Biochemist: A phenylalanine on a helix stands out at this site on our target, a bacterial BrnT family toxin.

The target sequence is: MHLEYDPAKRAANLRKHGIDLEDARPVLFDPCAVVRENQDAEREQRFIAVGLDALGRVLTVIYTYRPPDVIRLISARPATSSEKQAYEA

The starting antibody Fv is: VH: EVQLVQSGAEVKKPGSSVKVSCKASGGSFFLYGVSWVRQAPGQGLEWMGGIIQALDTTNYAQKFQGRVTITADESTSTAYMELSSLRSEDTAVYYCARMDLNMPDGVVSWGQGTLVTVSS VL: NFMLTQPHSVSESPGKTVTISCTRSSGGSGKLIVYWYQQRPGSAPTTVIYRNTNRPSGVPDRFSGSIDSSSNSASLTISGLKTEDEADYYCQSYDRSTGTYVFGGGTKLTVL

The two are predicted to dock like this:
Amino acid sequence: MHLEYDPAKRAANLRKHGIDLEDARPVLFDPCAVVRENQDAEREQRFIAVGLDALGRVLTVIYTYRPPDVIRLISARPATSSEKQAYEA
Amino acid sequence: EVQLVQSGAEVKKPGSSVKVSCKASGGSFFLYGVSWVRQAPGQGLEWMGGIIQALDTTNYAQKFQGRVTITADESTSTAYMELSSLRSEDTAVYYCARMDLNMPDGVVSWGQGTLVTVSS
Amino acid sequence: NFMLTQPHSVSESPGKTVTISCTRSSGGSGKLIVYWYQQRPGSAPTTVIYRNTNRPSGVPDRFSGSIDSSSNSASLTISGLKTEDEADYYCQSYDRSTGTYVFGGGTKLTVL
Repeated sequence: MHLEYDPAKRAANLRKHGIDLEDARPVLFDPCAVVRENQDAEREQRFIAVGLDALGRVLTVIYTYRPPDVIRLISARPATSSEKQAYEA
Repeated sequence: EVQLVQSGAEVKKPGSSVKVSCKASGGSFFLYGVSWVRQAPGQGLEWMGGIIQALDTTNYAQKFQGRVTITADESTSTAYMELSSLRSEDTAVYYCARMDLNMPDGVVSWGQGTLVTVSS
Repeated sequence: NFMLTQPHSVSESPGKTVTISCTRSSGGSGKLIVYWYQQRPGSAPTTVIYRNTNRPSGVPDRFSGSIDSSSNSASLTISGLKTEDEADYYCQSYDRSTGTYVFGGGTKLTVL
């Protein structure tokens, strides 16, 4: 599977944010998503996508992208007010 | 760069079906949306439907619902569009397009097109 | 669902600037995100602008895209027109309410 996540991070994300990383995948394919590079990237570039999940929630998803075909989900949380405004503008 | 190569031109009779293939080289469709777009002679572009294989999701334009089936085979990096119950007005060039919708390098790539002619 | 309206044709002289509009009908909602495609006769479309303002590698910087949220529209601007720019141009956007893509009717650009 070309969409990956660490099972430990999946469990931690659910505890911390109430969001299962599995359910955050639709954000990556939202044609309206706002995407930018995370400025605190370490060894691999990290990206931030703000978009809708299947339930209509606006989420902020952090991921790494290894071209051409590997995405690893790091975290997902509800978007902030300013992130929602940027998405909806 | 991903190149999209489509199957060759076809001549079909009314009432039959056609299945057009679209093979990606230098990449795959799994992390991307694949759309099918047609263009009748002298006309504009018309979106037919698309697939996002990673989400196991397909969507079709209302006009084609029930006649079109879009699938993909990850092992061969090939997408397919099948249009059934062909009519003369289905004569068109059929394009596949890989939609890099919200990926950082977000460029749409197009196949070369496949002419399908429906005549008696 | 919504429609995208483009002028049927535009023309301008070499070296001049042309702007092609793309207006989303009132049935559309949410952020307007538009792609622009160039199609020469007998050829597949190619992308000249993605996500409103971005140029793919290889597209000259005389091609630019813009959005006007107040008029619910996008524009493709081509400066320093060349005869090779003569083509059909299509805008495309996404309809979130139906999960479908919408193309504009196309604009024939003539360079005289």

How should I read the mutants?

Structural biologist: Every structure and binding effect here is a model's prediction, presumably a sensible guess, but never a measurement. H: and L: mark the antibody's heavy and light chains, each numbered sequentially, and target residues have no prefix. Each mutant is made from, and compared with, the best design so far, the incumbent.

Biochemist: What happens with H:L31->D and L:Y101->A?

Structural biologist: Predicted affinity is about the same, so the start remains the incumbent. In CDR-H1, the leucine rests against H2, D69 and I71, while aspartate reaches only M1. L:Y101 has just a glancing contact with P31 to lose. New packing by H:M103 and L:K31 may compensate.

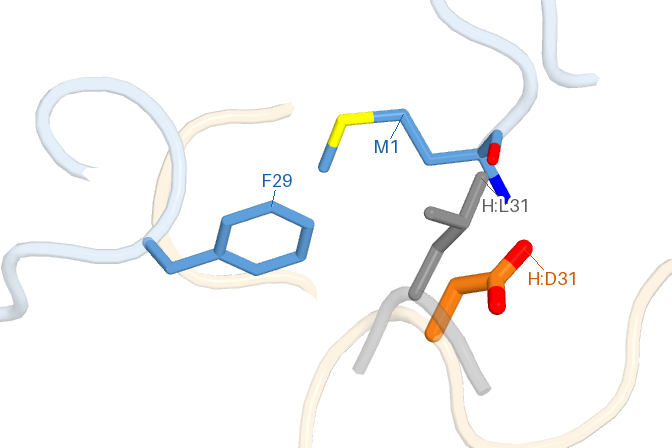
H:L31->D near M1 and F29, with the old binder overlaid on the new pose, the old side chain gray, the new orange and target residues blue. These views use one predicted model apiece and draw its polar contacts as dashes; the discussion ignores those that don't recur across predictions.

Biochemist: And H:N102->G, H:M103->S and L:K31->R?

Structural biologist: Computed binding hardly moves, and none is kept. In CDR-H3, the smaller residues give up packing on L28, V35 and I71, though glycine's backbone hydrogen-bonds to L28 and Y63. The arginine adds a bond to the C32 backbone, so gains and losses may cancel.

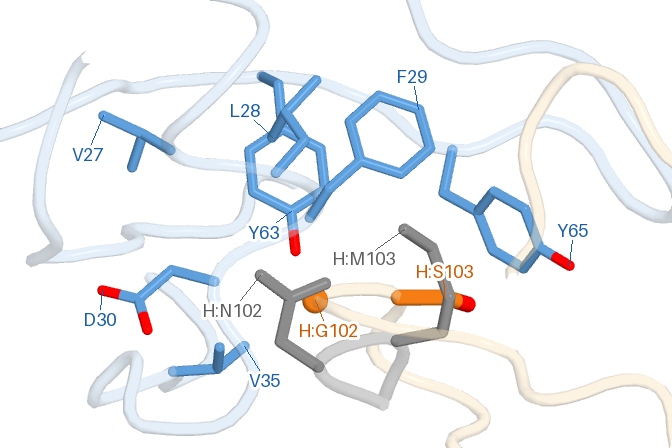
H:N102->G and H:M103->S with L28, V35, Y63 and Y65.

Biochemist: What about H:F30->I, H:M99->Q and L:K31->R?

Structural biologist: Together they are predicted to boost binding greatly, making this the incumbent. In CDR-L1, lysine only grazes the target, whereas arginine hydrogen-bonds to the backbones of C32 and Y87 and lies against A89. Its branched, donor-rich tip suits such bridging. H:I30 still meets H2, and H:Q99 has no stable contact. No single substitution can take the credit.

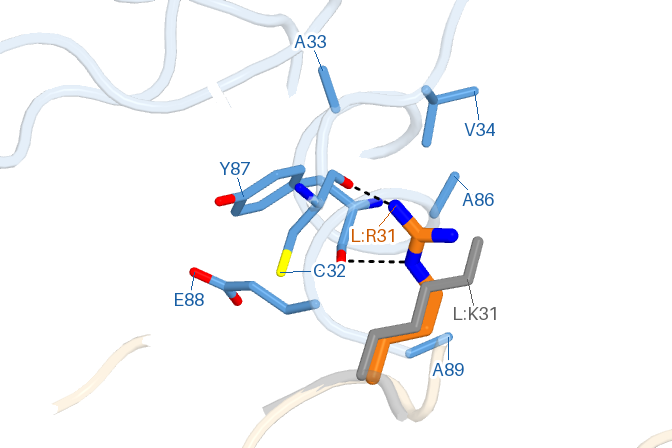
L:K31->R with C32, Y87 and A89.

Biochemist: How do H:I52->F and L:R31->W fare?

Structural biologist: Predicted affinity is far lower. Phenylalanine in CDR-H2 loses the isoleucine's contact with F29, and tryptophan trades both arginine hydrogen bonds for packing on V34. The antibody shifts, perhaps because the rings fit poorly.

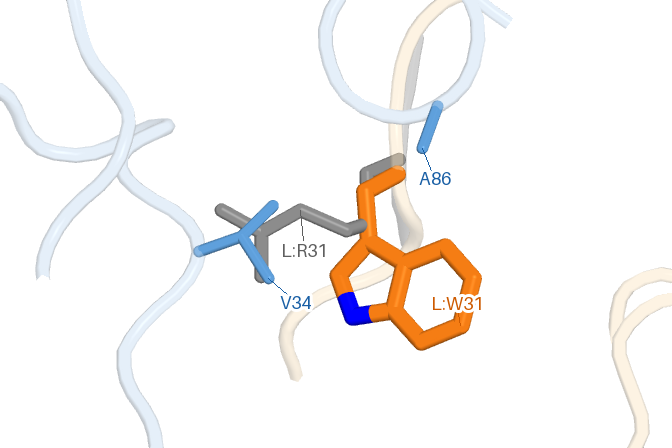
L:R31->W near V34 and A86, with the old binder overlaid on the new pose.

Biochemist: Take L:R31->Y with L:R96->G.

Structural biologist: Computed binding goes down. Tyrosine settles on V34 without bridging the two backbones, while glycine in CDR-L3 gives up packing on L52 and Y87 and a hydrogen bond to Y87. The pose moves, suggesting that these arginines help position the antibody.

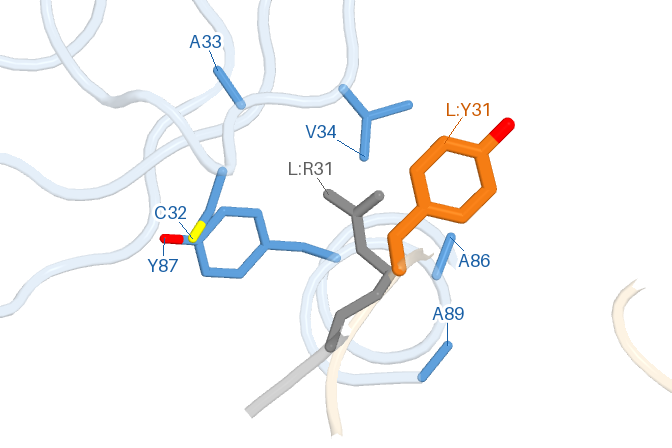
L:R31->Y with C32, V34 and Y87.

Biochemist: What of H:N102->G with L:R96->S?

Structural biologist: The pair is computed to be unfavorable. Serine reaches neither L52 nor Y87, and glycine makes backbone hydrogen bonds but stops packing against L28 and I71. The same glycine appears in an earlier neutral mutant, which tentatively implicates the missing arginine.

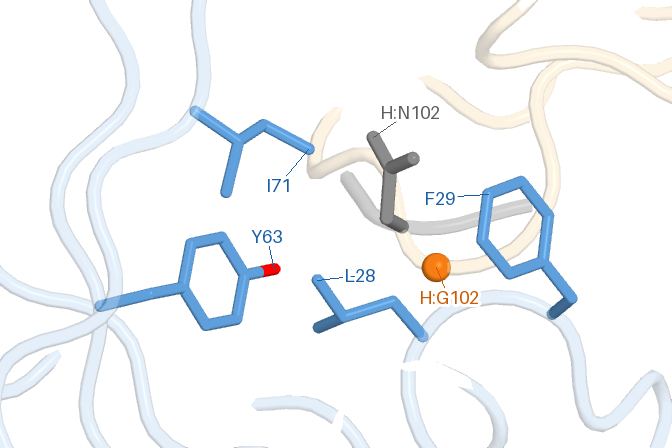
H:N102->G with L28, Y63 and I71.

Biochemist: And L:R31->Y with L:R96->L?

Structural biologist: This is predicted to diminish binding sharply. No reliable pose emerges, so the new contacts are unknown. Leucine cannot replace arginine's side-chain hydrogen bonding, and both light-chain bonds to Y87 are plausibly lost.

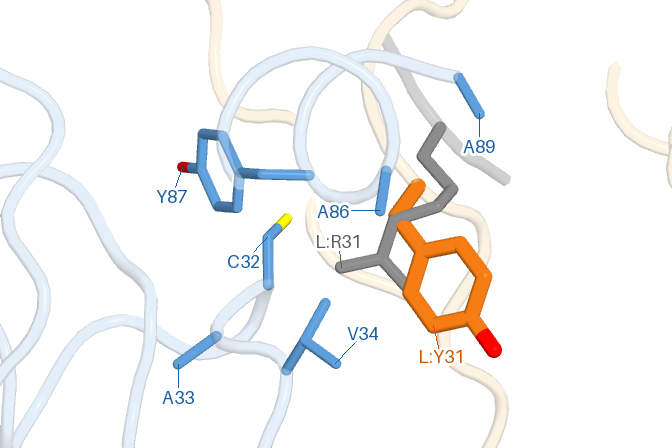
L:R31->Y with C32, Y87 and A89.

Biochemist: What do H:F29->L and H:I30->F do?

Structural biologist: Predicted affinity is essentially unchanged, and the incumbent stays. Neither H:F29 nor H:L29 holds a lasting contact, and H:F30 meets H2 as isoleucine does. That suggests H:F30->I contributes little to the earlier gain.

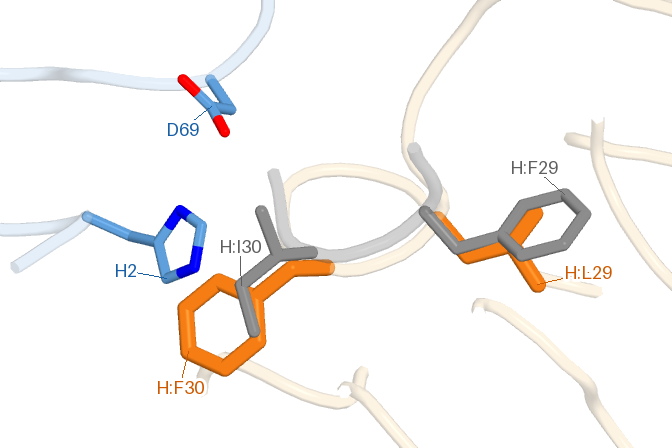
H:I30->F and H:F29->L with H2 and D69.

Biochemist: Consider H:S28->H, H:L31->W and L:I33->L.

Structural biologist: Computed binding goes down steeply. The incumbent's H:L31 nestles among H2, L3, D69, V70 and I71, but tryptophan, possibly too bulky, meets only M1 and H2 in a shifted pose. L:L33 loosens the contact with C32, and H:H28 stays peripheral.

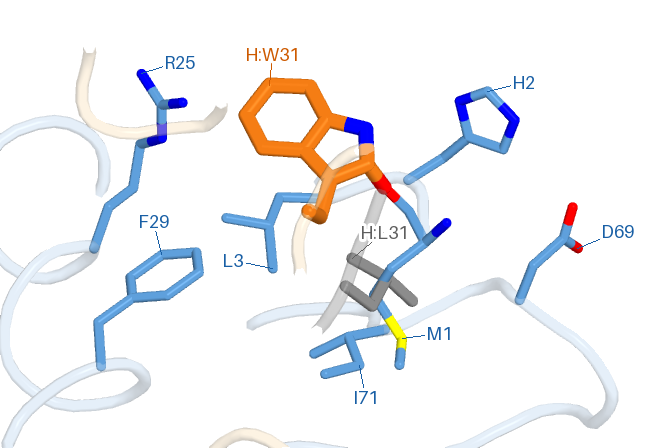
H:L31->W with M1, H2, L3, D69 and I71.

Biochemist: How about H:I52->Y and L:Y94->P?

Structural biologist: They are computed to be strongly unfavorable. Proline preserves the CDR-L3 contact with P31, but H:Y52 loses F29, just as phenylalanine does there, and H:L55 leaves R25. An aromatic ring seems a poor replacement for H:I52, although the proline may also cost something.

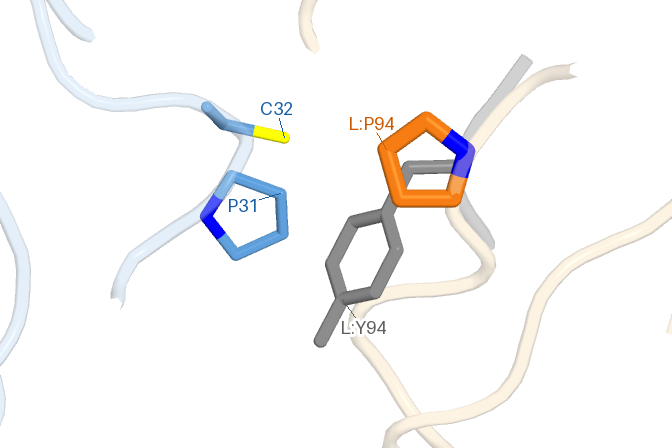
L:Y94->P with P31 and C32.

Biochemist: And H:I30->F, H:I52->F and L:R51->T?

Structural biologist: Predicted affinity is much lower. The antibody repositions, with H:F30 off H2 and H:F52 off F29. Threonine in CDR-L2 loses only faint contacts with A33 and V35. Since H:F30 is tolerated elsewhere, H:F52 is the likelier cause.

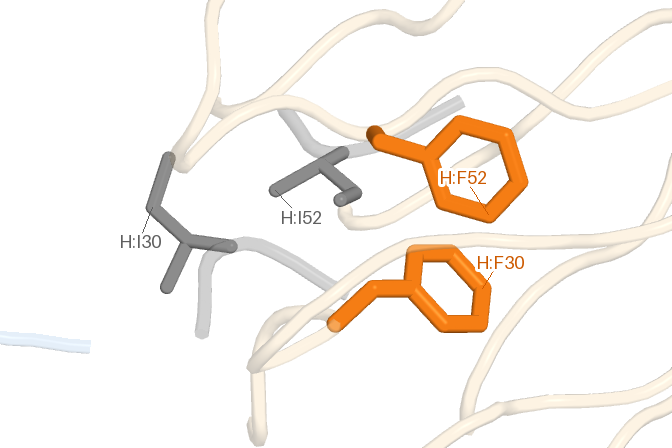
H:I30->F and H:I52->F, with the old binder overlaid on the new pose and no target residue near enough to draw.

Biochemist: What comes of H:N102->F with H:M103->T?

Structural biologist: Computed binding goes up, and this mutant becomes the incumbent. Asparagine lies against L28 and I71, whereas phenylalanine lies against Y65 and I71, keeping the backbone hydrogen bond to Y63. A ring plausibly suits this aromatic, nonpolar patch. Threonine retains methionine's contact with F47 but leaves Y65, perhaps making room.

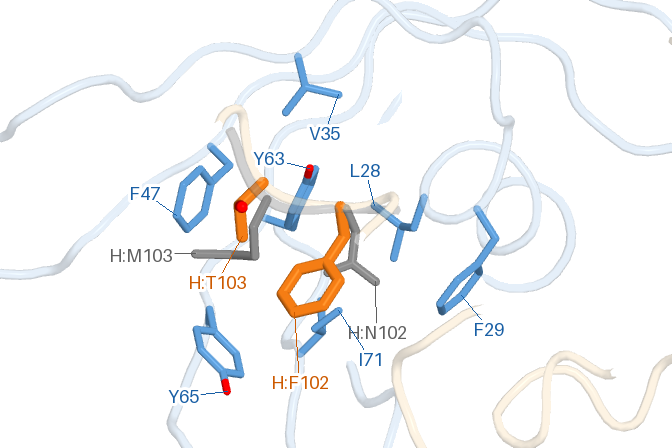
H:N102->F and H:M103->T with F47, Y63, Y65 and I71.

Biochemist: What about H:G33->L and H:D105->N?

Structural biologist: Predicted affinity is higher, so both join the incumbent. Neither position, in CDR-H1 and CDR-H3 respectively, steadily touches the target before or after, so contacts don't explain the gain. An effect on loop shape or charge is conceivable.

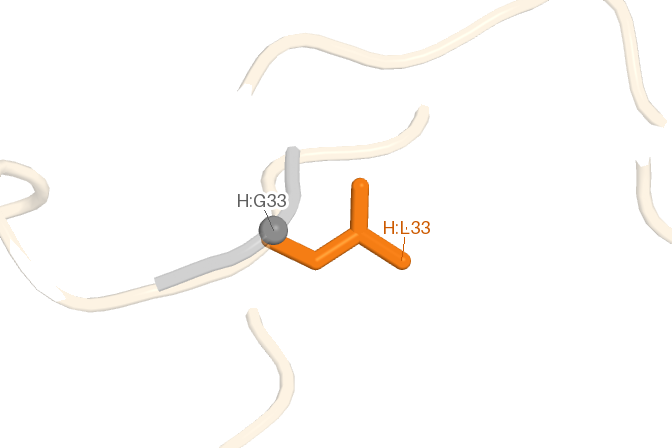
H:G33->L, with no target residue near enough to draw.

Biochemist: Take H:L55->H with H:T103->M.

Structural biologist: These are predicted to diminish binding greatly. The CDR-H2 leucine spans R25, P26 and F29 on the helix, while the more polar histidine keeps only F29. Methionine loses F47 and merely brushes V35 as the pose changes. Earlier incumbents carry that methionine, so I suspect the histidine, though H:M103 might sit badly beside H:F102.

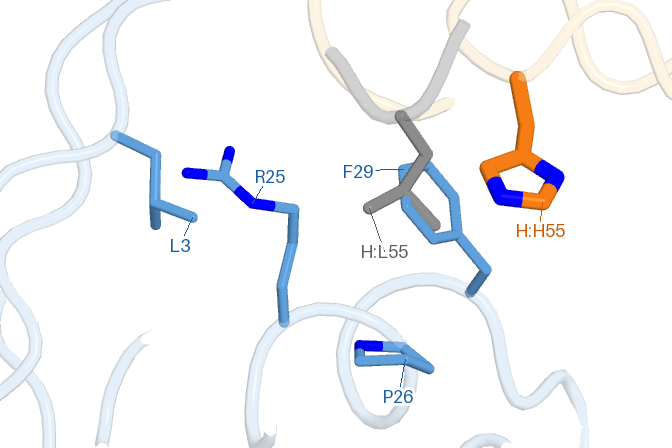
H:L55->H with L3, R25, P26 and F29.

Biochemist: How do H:F102->D and H:P104->A fare?

Structural biologist: Computed binding goes far down, and the model finds no trustworthy pose. In the incumbent, the ring contacts Y63, Y65 and I71, and the proline contacts V35, R36 and F47. Burying a charge there while relaxing the loop is probably costly.

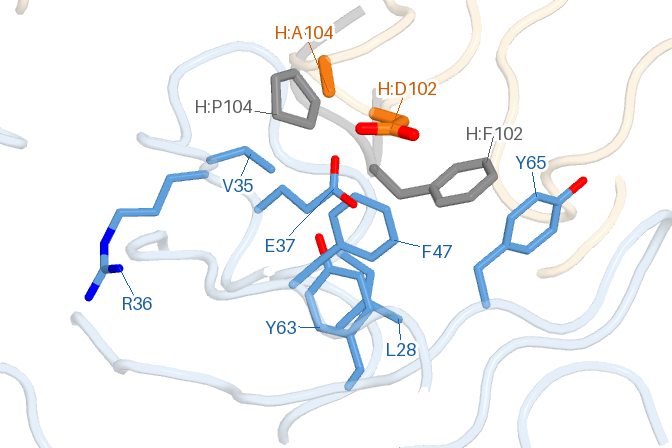
H:F102->D and H:P104->A overlaid on the incumbent's pose, with V35, R36, F47, Y63 and Y65.

Biochemist: And H:I52->T with H:F102->R?

Structural biologist: The combination is computed to be highly unfavorable. Yet threonine still meets F29, and arginine keeps Y65, I71 and the backbone bond to Y63, even adding a hydrogen bond to Y65. Lost packing on Y63, and between H:A54 and L3, explains little. Both positions may simply prefer nonpolar side chains.

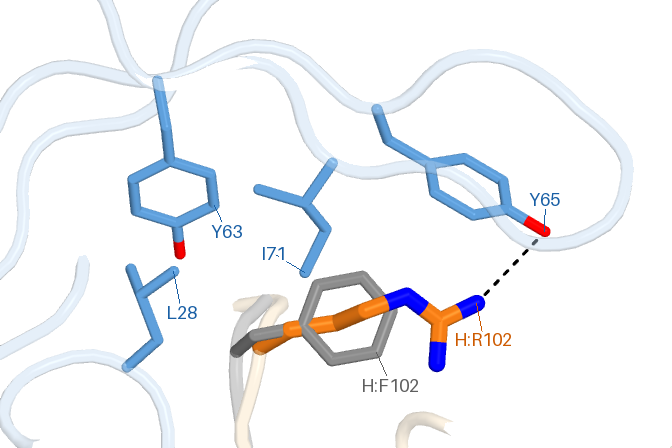
H:F102->R with L28, Y63, Y65 and I71.

Biochemist: What happens with H:F102->P and H:T103->S?

Structural biologist: Predicted affinity is far lower. Proline touches only L28 and loses the hydrogen bond to Y63, perhaps because it constrains the backbone and lacks an amide hydrogen. Serine, a methyl group short of threonine, no longer holds F47.

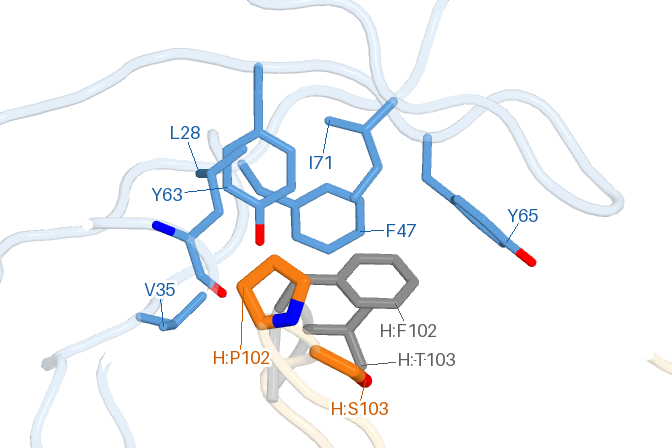
H:F102->P and H:T103->S with L28, F47, Y63 and Y65.

Biochemist: What of H:I30->F with H:F102->G?

Structural biologist: They are predicted to diminish binding by a wide margin. H:F30 still meets H2. Glycine keeps the backbone bond to Y63 but none of the ring's packing, which suggests that the bond alone is not enough.

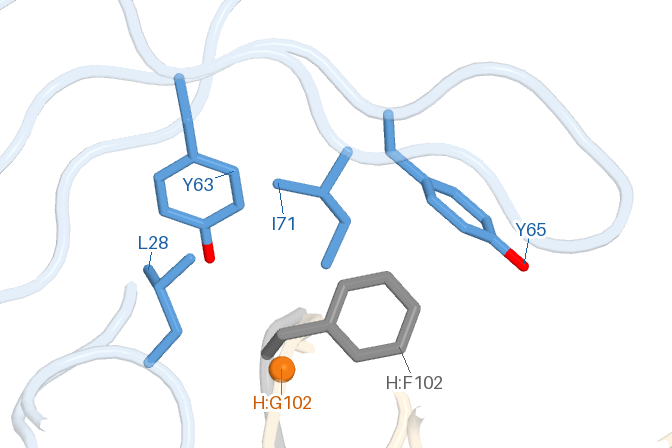
H:F102->G with L28, Y63, Y65 and I71.

Biochemist: Which design is best overall?

Structural biologist: The one carrying H:F30->I, H:G33->L, H:M99->Q, H:N102->F, H:M103->T, H:D105->N and L:K31->R. Its predicted affinity is far higher than the start's, and its interface is modelled with confidence.

Its sequence is: VH: EVQLVQSGAEVKKPGSSVKVSCKASGGSFILYLVSWVRQAPGQGLEWMGGIIQALDTTNYAQKFQGRVTITADESTSTAYMELSSLRSEDTAVYYCARQDLFTPNGVVSWGQGTLVTVSS VL: NFMLTQPHSVSESPGKTVTISCTRSSGGSGRLIVYWYQQRPGSAPTTVIYRNTNRPSGVPDRFSGSIDSSSNSASLTISGLKTEDEADYYCQSYDRSTGTYVFGGGTKLTVL

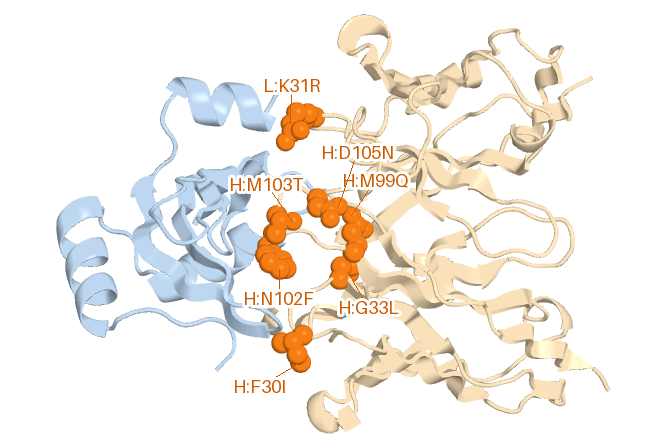
The whole final complex, with the target pale blue, the binder pale orange and side chains that differ from the start as orange spheres.

Biochemist: So what does this target want from a binder?

Structural biologist: The predictions favor nonpolar packing from the heavy chain and hydrogen bonds from the light chain. On the target's strands, that means an aromatic H:F102 against Y63, Y65 and I71, with compact H:T103 and H:P104 on F47. On the helix, it means aliphatic H:I52 and H:L55 around F29. In the light chain, they favor long hydrogen-bond donors, with L:R31 bridging the C32 and Y87 backbones and L:R96 also bonding to Y87.

They disfavor rings in place of H:I52, H:L55, H:L31 or L:R31, shorter replacements for L:R96, and a charge, proline or glycine in place of H:F102. Because the substitutions come in groups, each single-position preference remains an inference.